The starting design was an 86-residue helical minibinder directed at a protein containing the C-terminal domain of the transcriptional coactivator p15 (PC4).

Target: MGKGDKPEKKFSTGEISATVWNNKVERDGKPMQFRTVSFQKRYKDNDGEWRESKSLKPADLPKAVLVLNKAYEYLVLKKDRQDNDIVIEEEPIE

Starting design: MSDDELRELLKELVKAFKGLIKKLEKEVEKFAGNEDAREQGEKFVRKGRKFLEKIEKSDKSDFSKIERLAAAVSIFSILLDLFKNQ

The two are predicted to dock like this:
């Protein structure tokens, strides 16, 4: 019995990605779900093999924050929620 | 999980998230490696606080709040580790 471990959503820039997993369980016959996020840096080495890095360089950090921000917006700004009351515009400062 | 267990889990997640936000704020404030990354971290701290305010005022079910908080905790835990390890 094989399992496909495909994520719900993946946000990538270069070697950096954040993956959203949907963990579905059942409680008292009702579906329950919760989402978790994983973060990875993967690159293709000179031999063409994919590798996963355990450490980031300073230049990687802005990319990491970018993909994590996209995952955050995805999880917070779902269409079947109150997404029309989130307007990303300039705040009045006066 | 019973309704009482869900409510207790929600309280624990709120407390954990508040702690994560405070820890992230401190690590971001002292981070000296990349100004762009620091600014984005500060934006995340503000987003997390705004989200927590929305959750605390929301009339949605405890389970619905737990779903969103679990996601936020996952993301902020990763962010904290990234800033601490620089």
């Amino acid at each position: 019995m094989g399992k496909g471990d495909k994520p719900e959503k993946k946000f990538s820039t270069g070697e950096i990605s954040a993956t959203v997993w949907n963990n579905k369980v059942e409680r008292d016959g009702k579906p329950m779900q919760f989402r978790t996020v994983s973060f990875q840096k993967r690159y293709k080495d000179n031999d063409g093999e994919w590798r996963e890095s355990k450490s980031l360089k300073p230049a990687d950090l802005p990319k990491a924050v970018l993909v994590l921000n996209k995952a955050y917006e995805y999880l917070v700004l779902k269409k079947d929620r109150q997404d029309n009351d989130i307007v990303i515009e300039e705040e009045p400062i006066e | 999980m019973s309704d009482d267990e869900l409510r207790e889990l929600l309280k624990e997640l709120v407390k954990a998230f508040k702690g994560l936000i405070k820890k992230l704020e401190k690590e971001v404030e002292k981070f000296a490696g990349n100004e762009d990354a620091r600014e984005q971290g500060e934006k995340f701290v503000r987003k997390g606080r705004k989200f927590l305010e929305k959750i605390e005022k929301s009339d949605k079910s405890d389970f619905s709040k737990i779903e969103r908080l679990a996601a936020a905790v996952s993301i902020f835990s990763i962010l904290l580790d990234l800033f601490k390890n620089q």

The binder's second helix lay along the target's helical surface, from L61 to V76. Its third helix reached both that surface and the neighboring strand residues M32 to F39, largely through nonpolar side chains. All structures and outcomes described here were computed, with each model judged at its interface, and none was measured. Each design was compared with the reference, the best design up to that point.

## Design 1: L79→Y

The change L79→Y, in the binder's third helix, greatly reduced predicted binding. Leucine had packed against target L68, whereas the tyrosine variant could not be placed with confidence. A larger ring bearing a hydroxyl probably fitted this nonpolar site poorly.

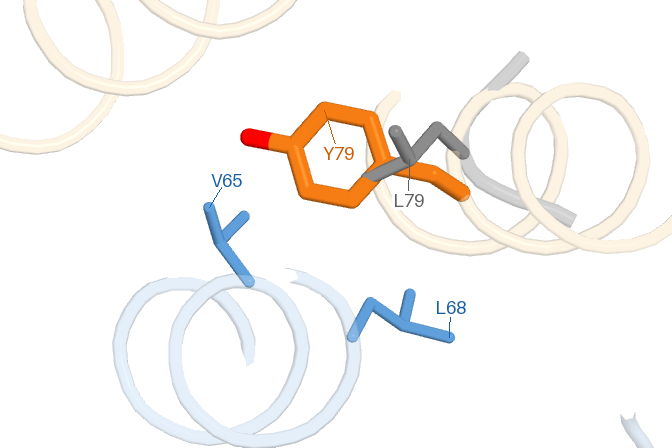
L79→Y is overlaid on the earlier pose near target V65 and L68, with the old side chain gray, the new one orange and target residues blue. These views use one predicted model apiece and draw its polar contacts as dashes; the text goes by what most predictions agree on, which may be fewer bonds.

## Design 2: S64→I and R68→W

Together, S64→I and R68→W in the third helix were computed to be unfavorable. Position 64 made no lasting target contact either way. Arginine had grazed target L75 and V76, and tryptophan lost that touch, while binder S74 gained packing on target T36. These small shifts did not explain the loss.

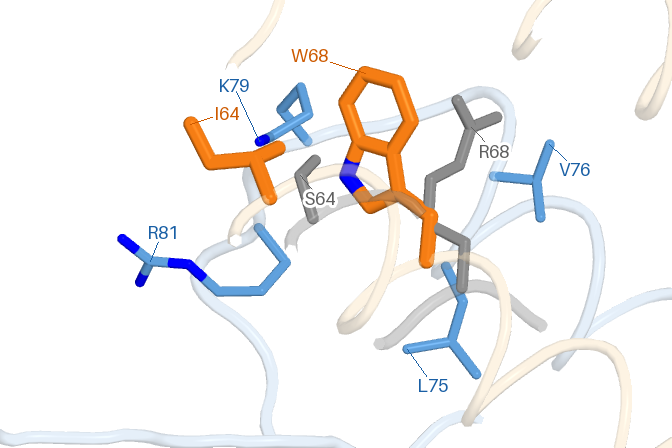
S64→I and R68→W are shown with target L75, V76, K79 and R81.

## Design 3: S64→A

With S64→A alone, predicted binding was essentially unchanged. Neither side chain engaged the target steadily, so the serine hydroxyl appeared dispensable. The starting design remained the reference.

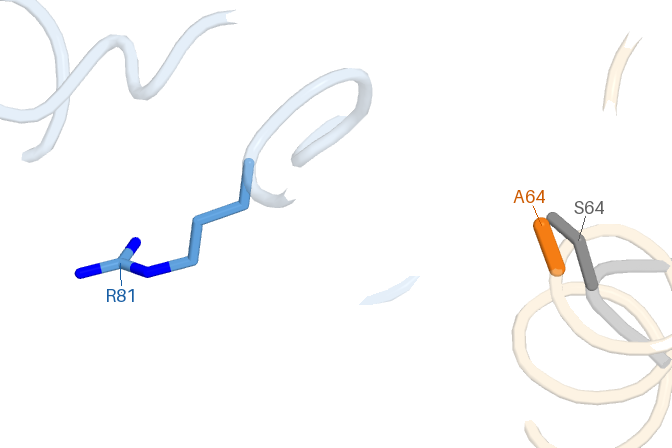
S64→A is shown with target R81.

## Design 4: L82→H

L82→H, near the end of the third helix, was computed to be strongly unfavorable. Leucine had rested among target F39, L56 and L61; with histidine, no reliable pose emerged. A flat, polar ring was presumably a poor match for this hydrophobic pocket.

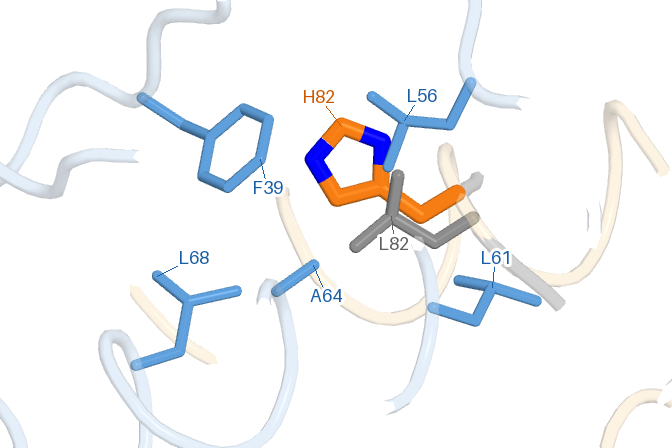
L82→H is shown with target F39, L56, L61, A64 and L68.

## Design 5: Q40→L and A72→V

Q40→L in the second helix and A72→V in the third improved predicted binding. Glutamine had packed on target V65, and leucine reached P62 as well. Valine met target Y72, where alanine had made no steady contact. Binder K47, A71 and L79 also gained packing on target Y72, R35 and V65, respectively. Broader nonpolar coverage plausibly helped, though neither change could be credited alone. Both were carried into the new reference.

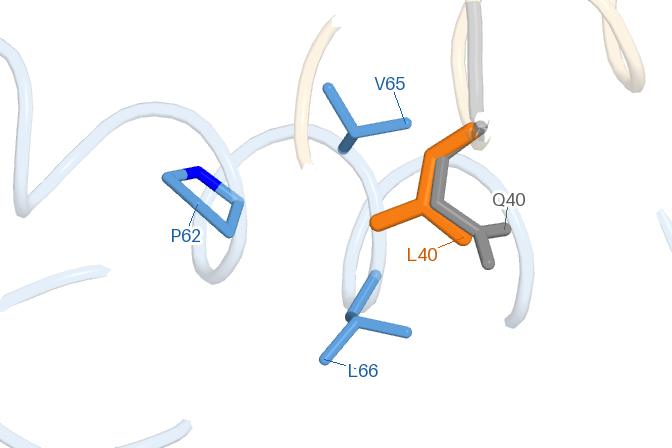
Q40→L is shown with target P62, V65 and L66.

## Design 6: R68→Y and F83→Q

Predicted binding fell sharply with R68→Y and F83→Q, both in the third helix. In the reference, arginine hydrogen-bonded to the backbone of target V76, and phenylalanine covered target L61 and V65. The variant had no dependable pose. Losing either the hydrogen bond or the nonpolar cover could have been responsible.

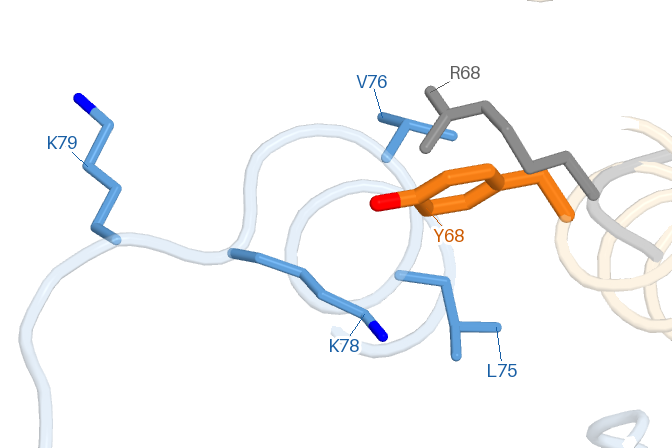
R68→Y is shown with target L75, V76, K78 and K79.

## Design 7: A70→K

A70→K, in the third helix, was computed to be favorable and entered the reference. Alanine had only brushed target R35, and lysine formed no persistent contact, although binder E67 gained packing on target F34. Lysine suits an exposed helical position, but the contacts offered no clear reason for the gain.

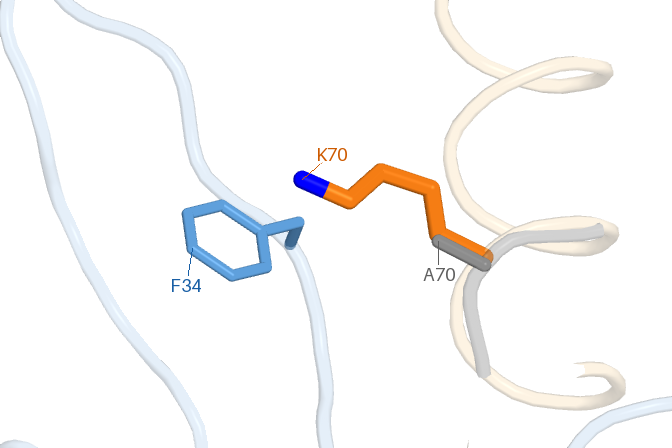
A70→K is shown with target F34.

## Design 8: L82→F

L82→F brought a large reduction in predicted binding. Leucine had packed on target F39 and L61 in this reference; phenylalanine touched those plus L56, A64 and L68, while binder E67 lost its contact with target F34. Touching more residues was therefore no guarantee of a better fit. Taken with histidine, the result suggested that the pocket preferred a branched aliphatic side chain to a rigid ring.

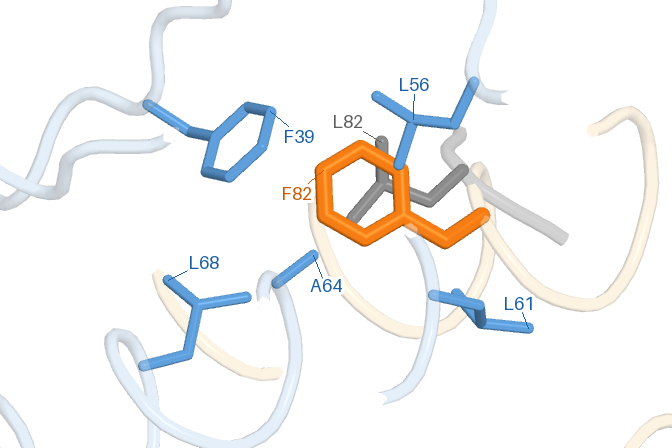
L82→F is shown with target F39, L56, L61, A64 and L68.

## Design 9: F44→M

Predicted binding was improved by F44→M in the second helix, and this design became the reference. Phenylalanine had contacted target V65, L68, N69 and Y72, whereas methionine kept only N69 and Y72. The slimmer, flexible side chain may have let the helices settle together more comfortably.

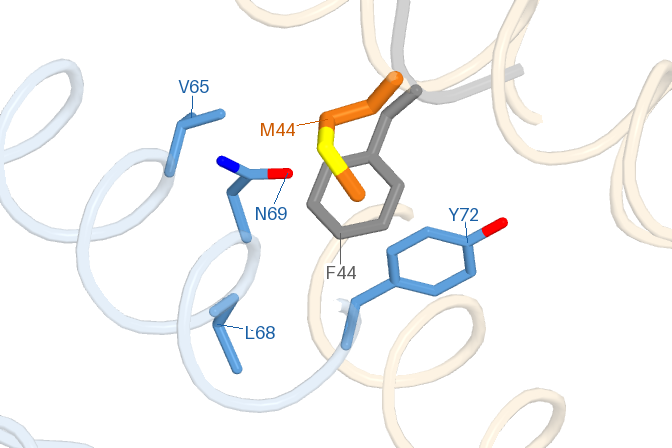
F44→M is shown with target V65, L68, N69 and Y72.

## Design 10: K54→E

K54→E left predicted binding about the same and was not kept. This second-helix position had no steady target contact with either residue, which probably explained why reversing its charge mattered little.

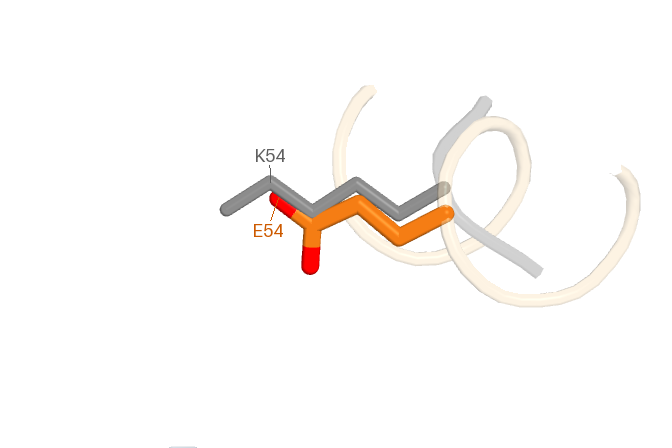
K54→E is shown, with no target residue close enough to draw.

## Design 11: E67→Q and K70→I

The third-helix pair E67→Q and K70→I was computed to be highly unfavorable. Glutamate had packed on target F34 and formed a salt bridge with R35, while lysine had no regular partner on the target. Removing both charges left the binding pose uncertain, and this design could not separate their effects.

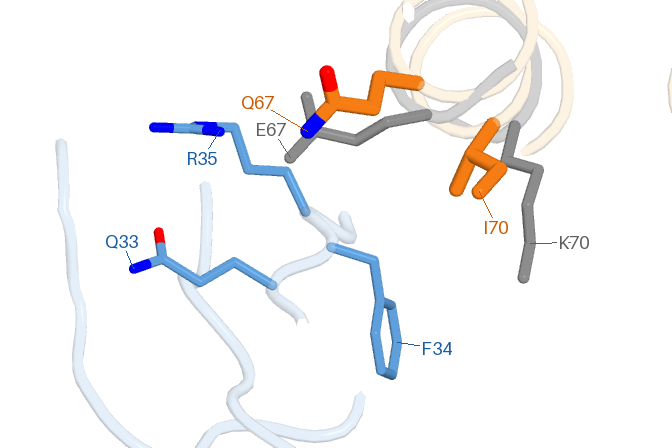
E67→Q and K70→I are overlaid on the earlier pose near target Q33, F34 and R35.

## Design 12: K50→R

K50→R, in the second helix, was computed to be neutral, and the reference stood. The change preserved the positive charge, and neither residue held a contact with the target.

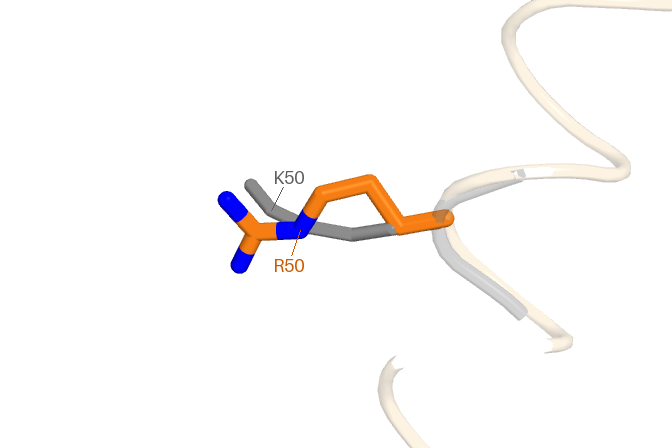
K50→R is shown, with no target residue close enough to draw.

## Design 13: E67→Q

On its own, E67→Q left predicted binding nearly unchanged and was not adopted. The F34 packing and R35 salt bridge gave way to a hydrogen bond with the backbone of target Q33, and binder S74 gained one with the backbone of target V37. These bonds may have compensated. The loss in design 11 thus pointed to K70→I, alone or in combination, perhaps because β-branched isoleucine is less suited to an exposed helix.

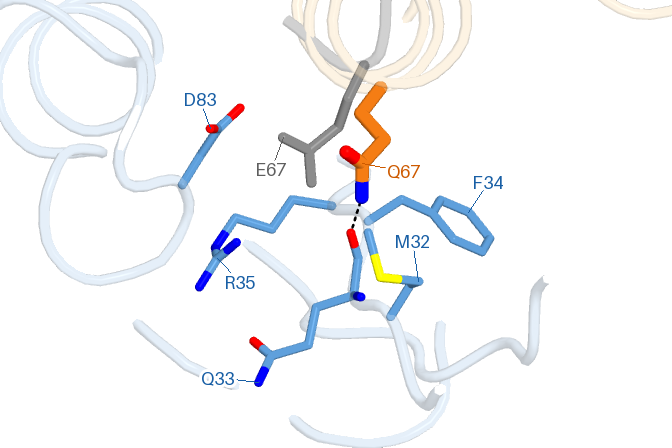
E67→Q is shown with target M32, Q33, F34, R35 and D83.

## Design 14: V72→A

The reversion V72→A made no appreciable difference to predicted binding, so valine stayed. Valine had packed on target Y72, whereas alanine merely skimmed Y72 and V76. Binder K47 lost its contacts with target Y72, and binder A71 its packing on R35, but binder R68 gained packing and a backbone hydrogen bond at target V76. This suggested that Q40→L had mattered more in design 5, although the reference had changed since then.

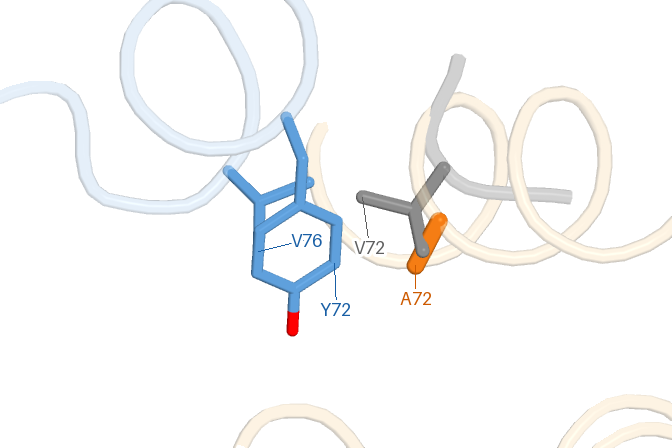
V72→A is shown with target Y72 and V76.

## Design 15: M44→V

M44→V reduced predicted binding. Methionine had spanned target N69 and Y72, but the shorter valine reached only N69. Across the residues tried here, the site seemed to favor enough length to meet Y72 without the bulk of a ring.

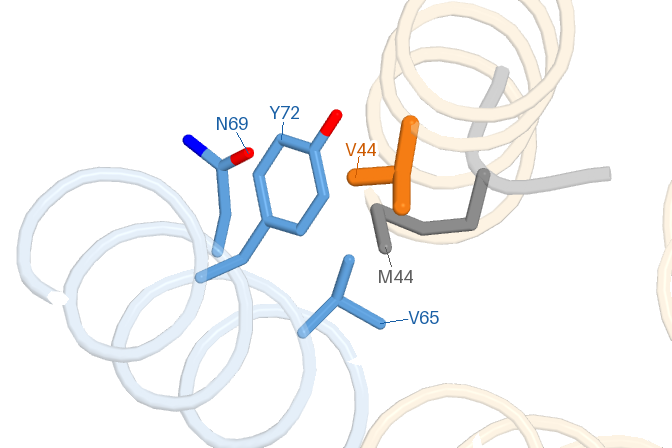
M44→V is shown with target V65, N69 and Y72.

## Design 16: D36→M

Predicted binding was effectively unchanged by D36→M, early in the second helix, and the change was not retained. Both residues packed on target P62, while binder A71 lost contact with target L75. Added hydrophobicity apparently offered little at this edge of the interface.

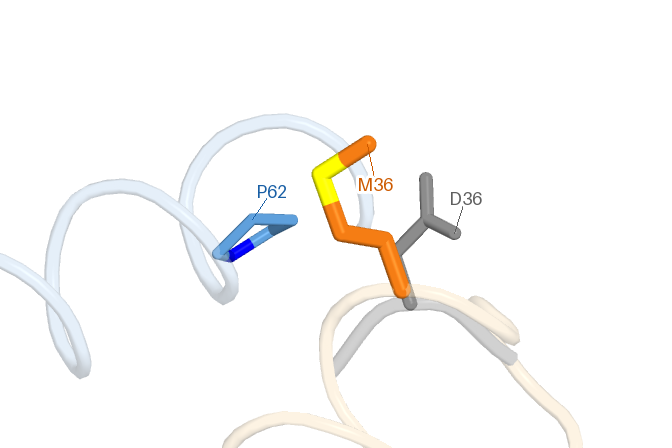
D36→M is shown with target P62.

## Design 17: G48→W and F83→W

G48→W in the second helix and F83→W in the third greatly reduced predicted binding. Glycine had made no stable target contact, and phenylalanine had lain against target L61 and V65. The variant could not be reliably positioned. Tryptophan might have crowded the binder's own helices at 48, the interface at 83, or both.

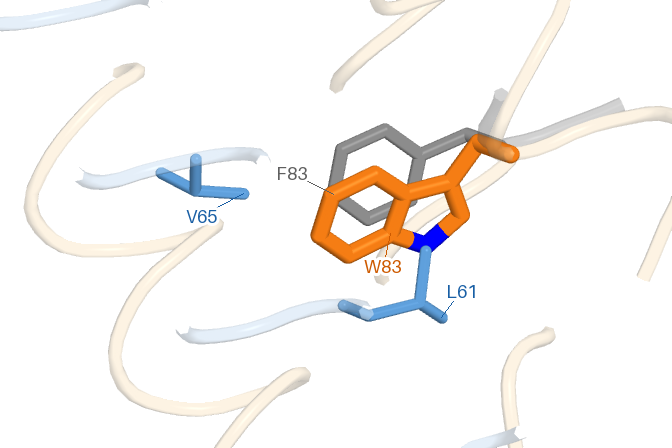
F83→W is shown with target L61 and V65.

## Design 18: E67→I and L79→H

Combining E67→I and L79→H in the third helix was computed to be very unfavorable. Glutamate had engaged target F34 and R35, and leucine had packed on target V65 and L68; the variant yielded no trustworthy pose. A polar ring at 79 was a plausible cause, as with tyrosine, but isoleucine at 67 may also have contributed.

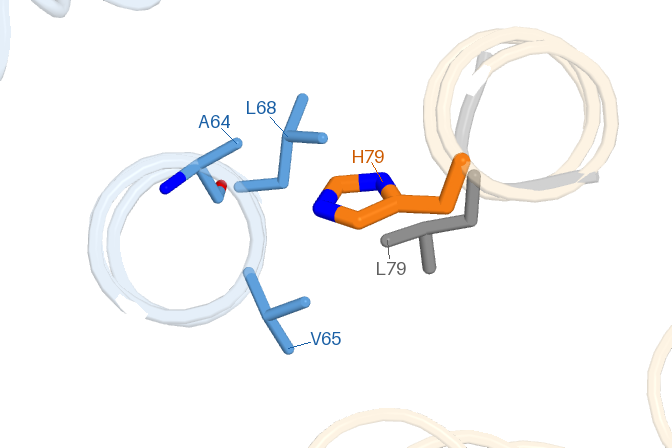
L79→H is overlaid on the earlier pose near target A64, V65 and L68.

## The resulting design

Design 9 was the best overall, carrying Q40→L, F44→M, A70→K and A72→V. Its predicted binding was greatly improved over the start, and its interface was modelled with confidence.

Final design: MSDDELRELLKELVKAFKGLIKKLEKEVEKFAGNEDARELGEKMVRKGRKFLEKIEKSDKSDFSKIERLKAVVSIFSILLDLFKNQ

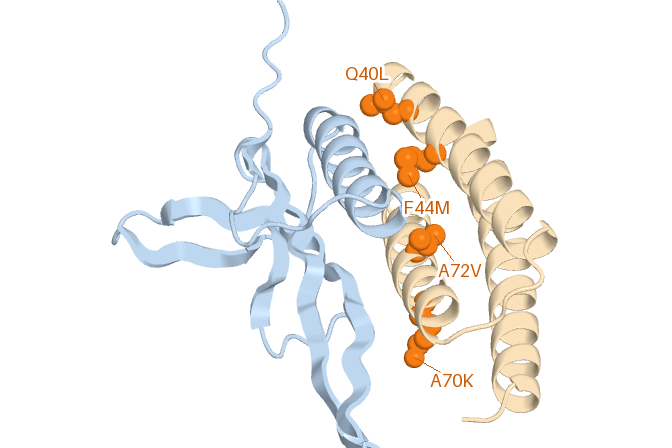
The final complex is shown with the target pale blue, the binder pale orange and side chains that differ from the start as orange spheres.

## What the target wants

The predictions favored a closely fitted nonpolar core on the binder's third helix: leucine at 79 against target V65 and L68, and leucine at 82 against target F39, L56 and L61. Binder F83 covered target L61 and V65, and both designs that replaced it fared much worse, though each carried another change. Binder I75 and I78 bridged the target's strand and helix but were never varied.

On the second helix, the predictions favored methionine at 44, reaching target N69 and Y72, over phenylalanine or valine. Leucine at 40, introduced alongside V72, covered target P62, V65 and L66. Binder K47, also never varied, supplied a hydrogen bond to target N69 and a salt bridge with E73.

At the margins, lysine was preferred at binder position 70 despite lacking a steady contact, glutamate or glutamine served at 67, and valine or alanine at 72. The single changes tried at 36, 50, 54 and 64 mattered little. The predictions argued most clearly against rings at 79 and 82 and, less decisively, against aromatic replacements for binder R68, tryptophan at 48 or 83, and isoleucine at 70.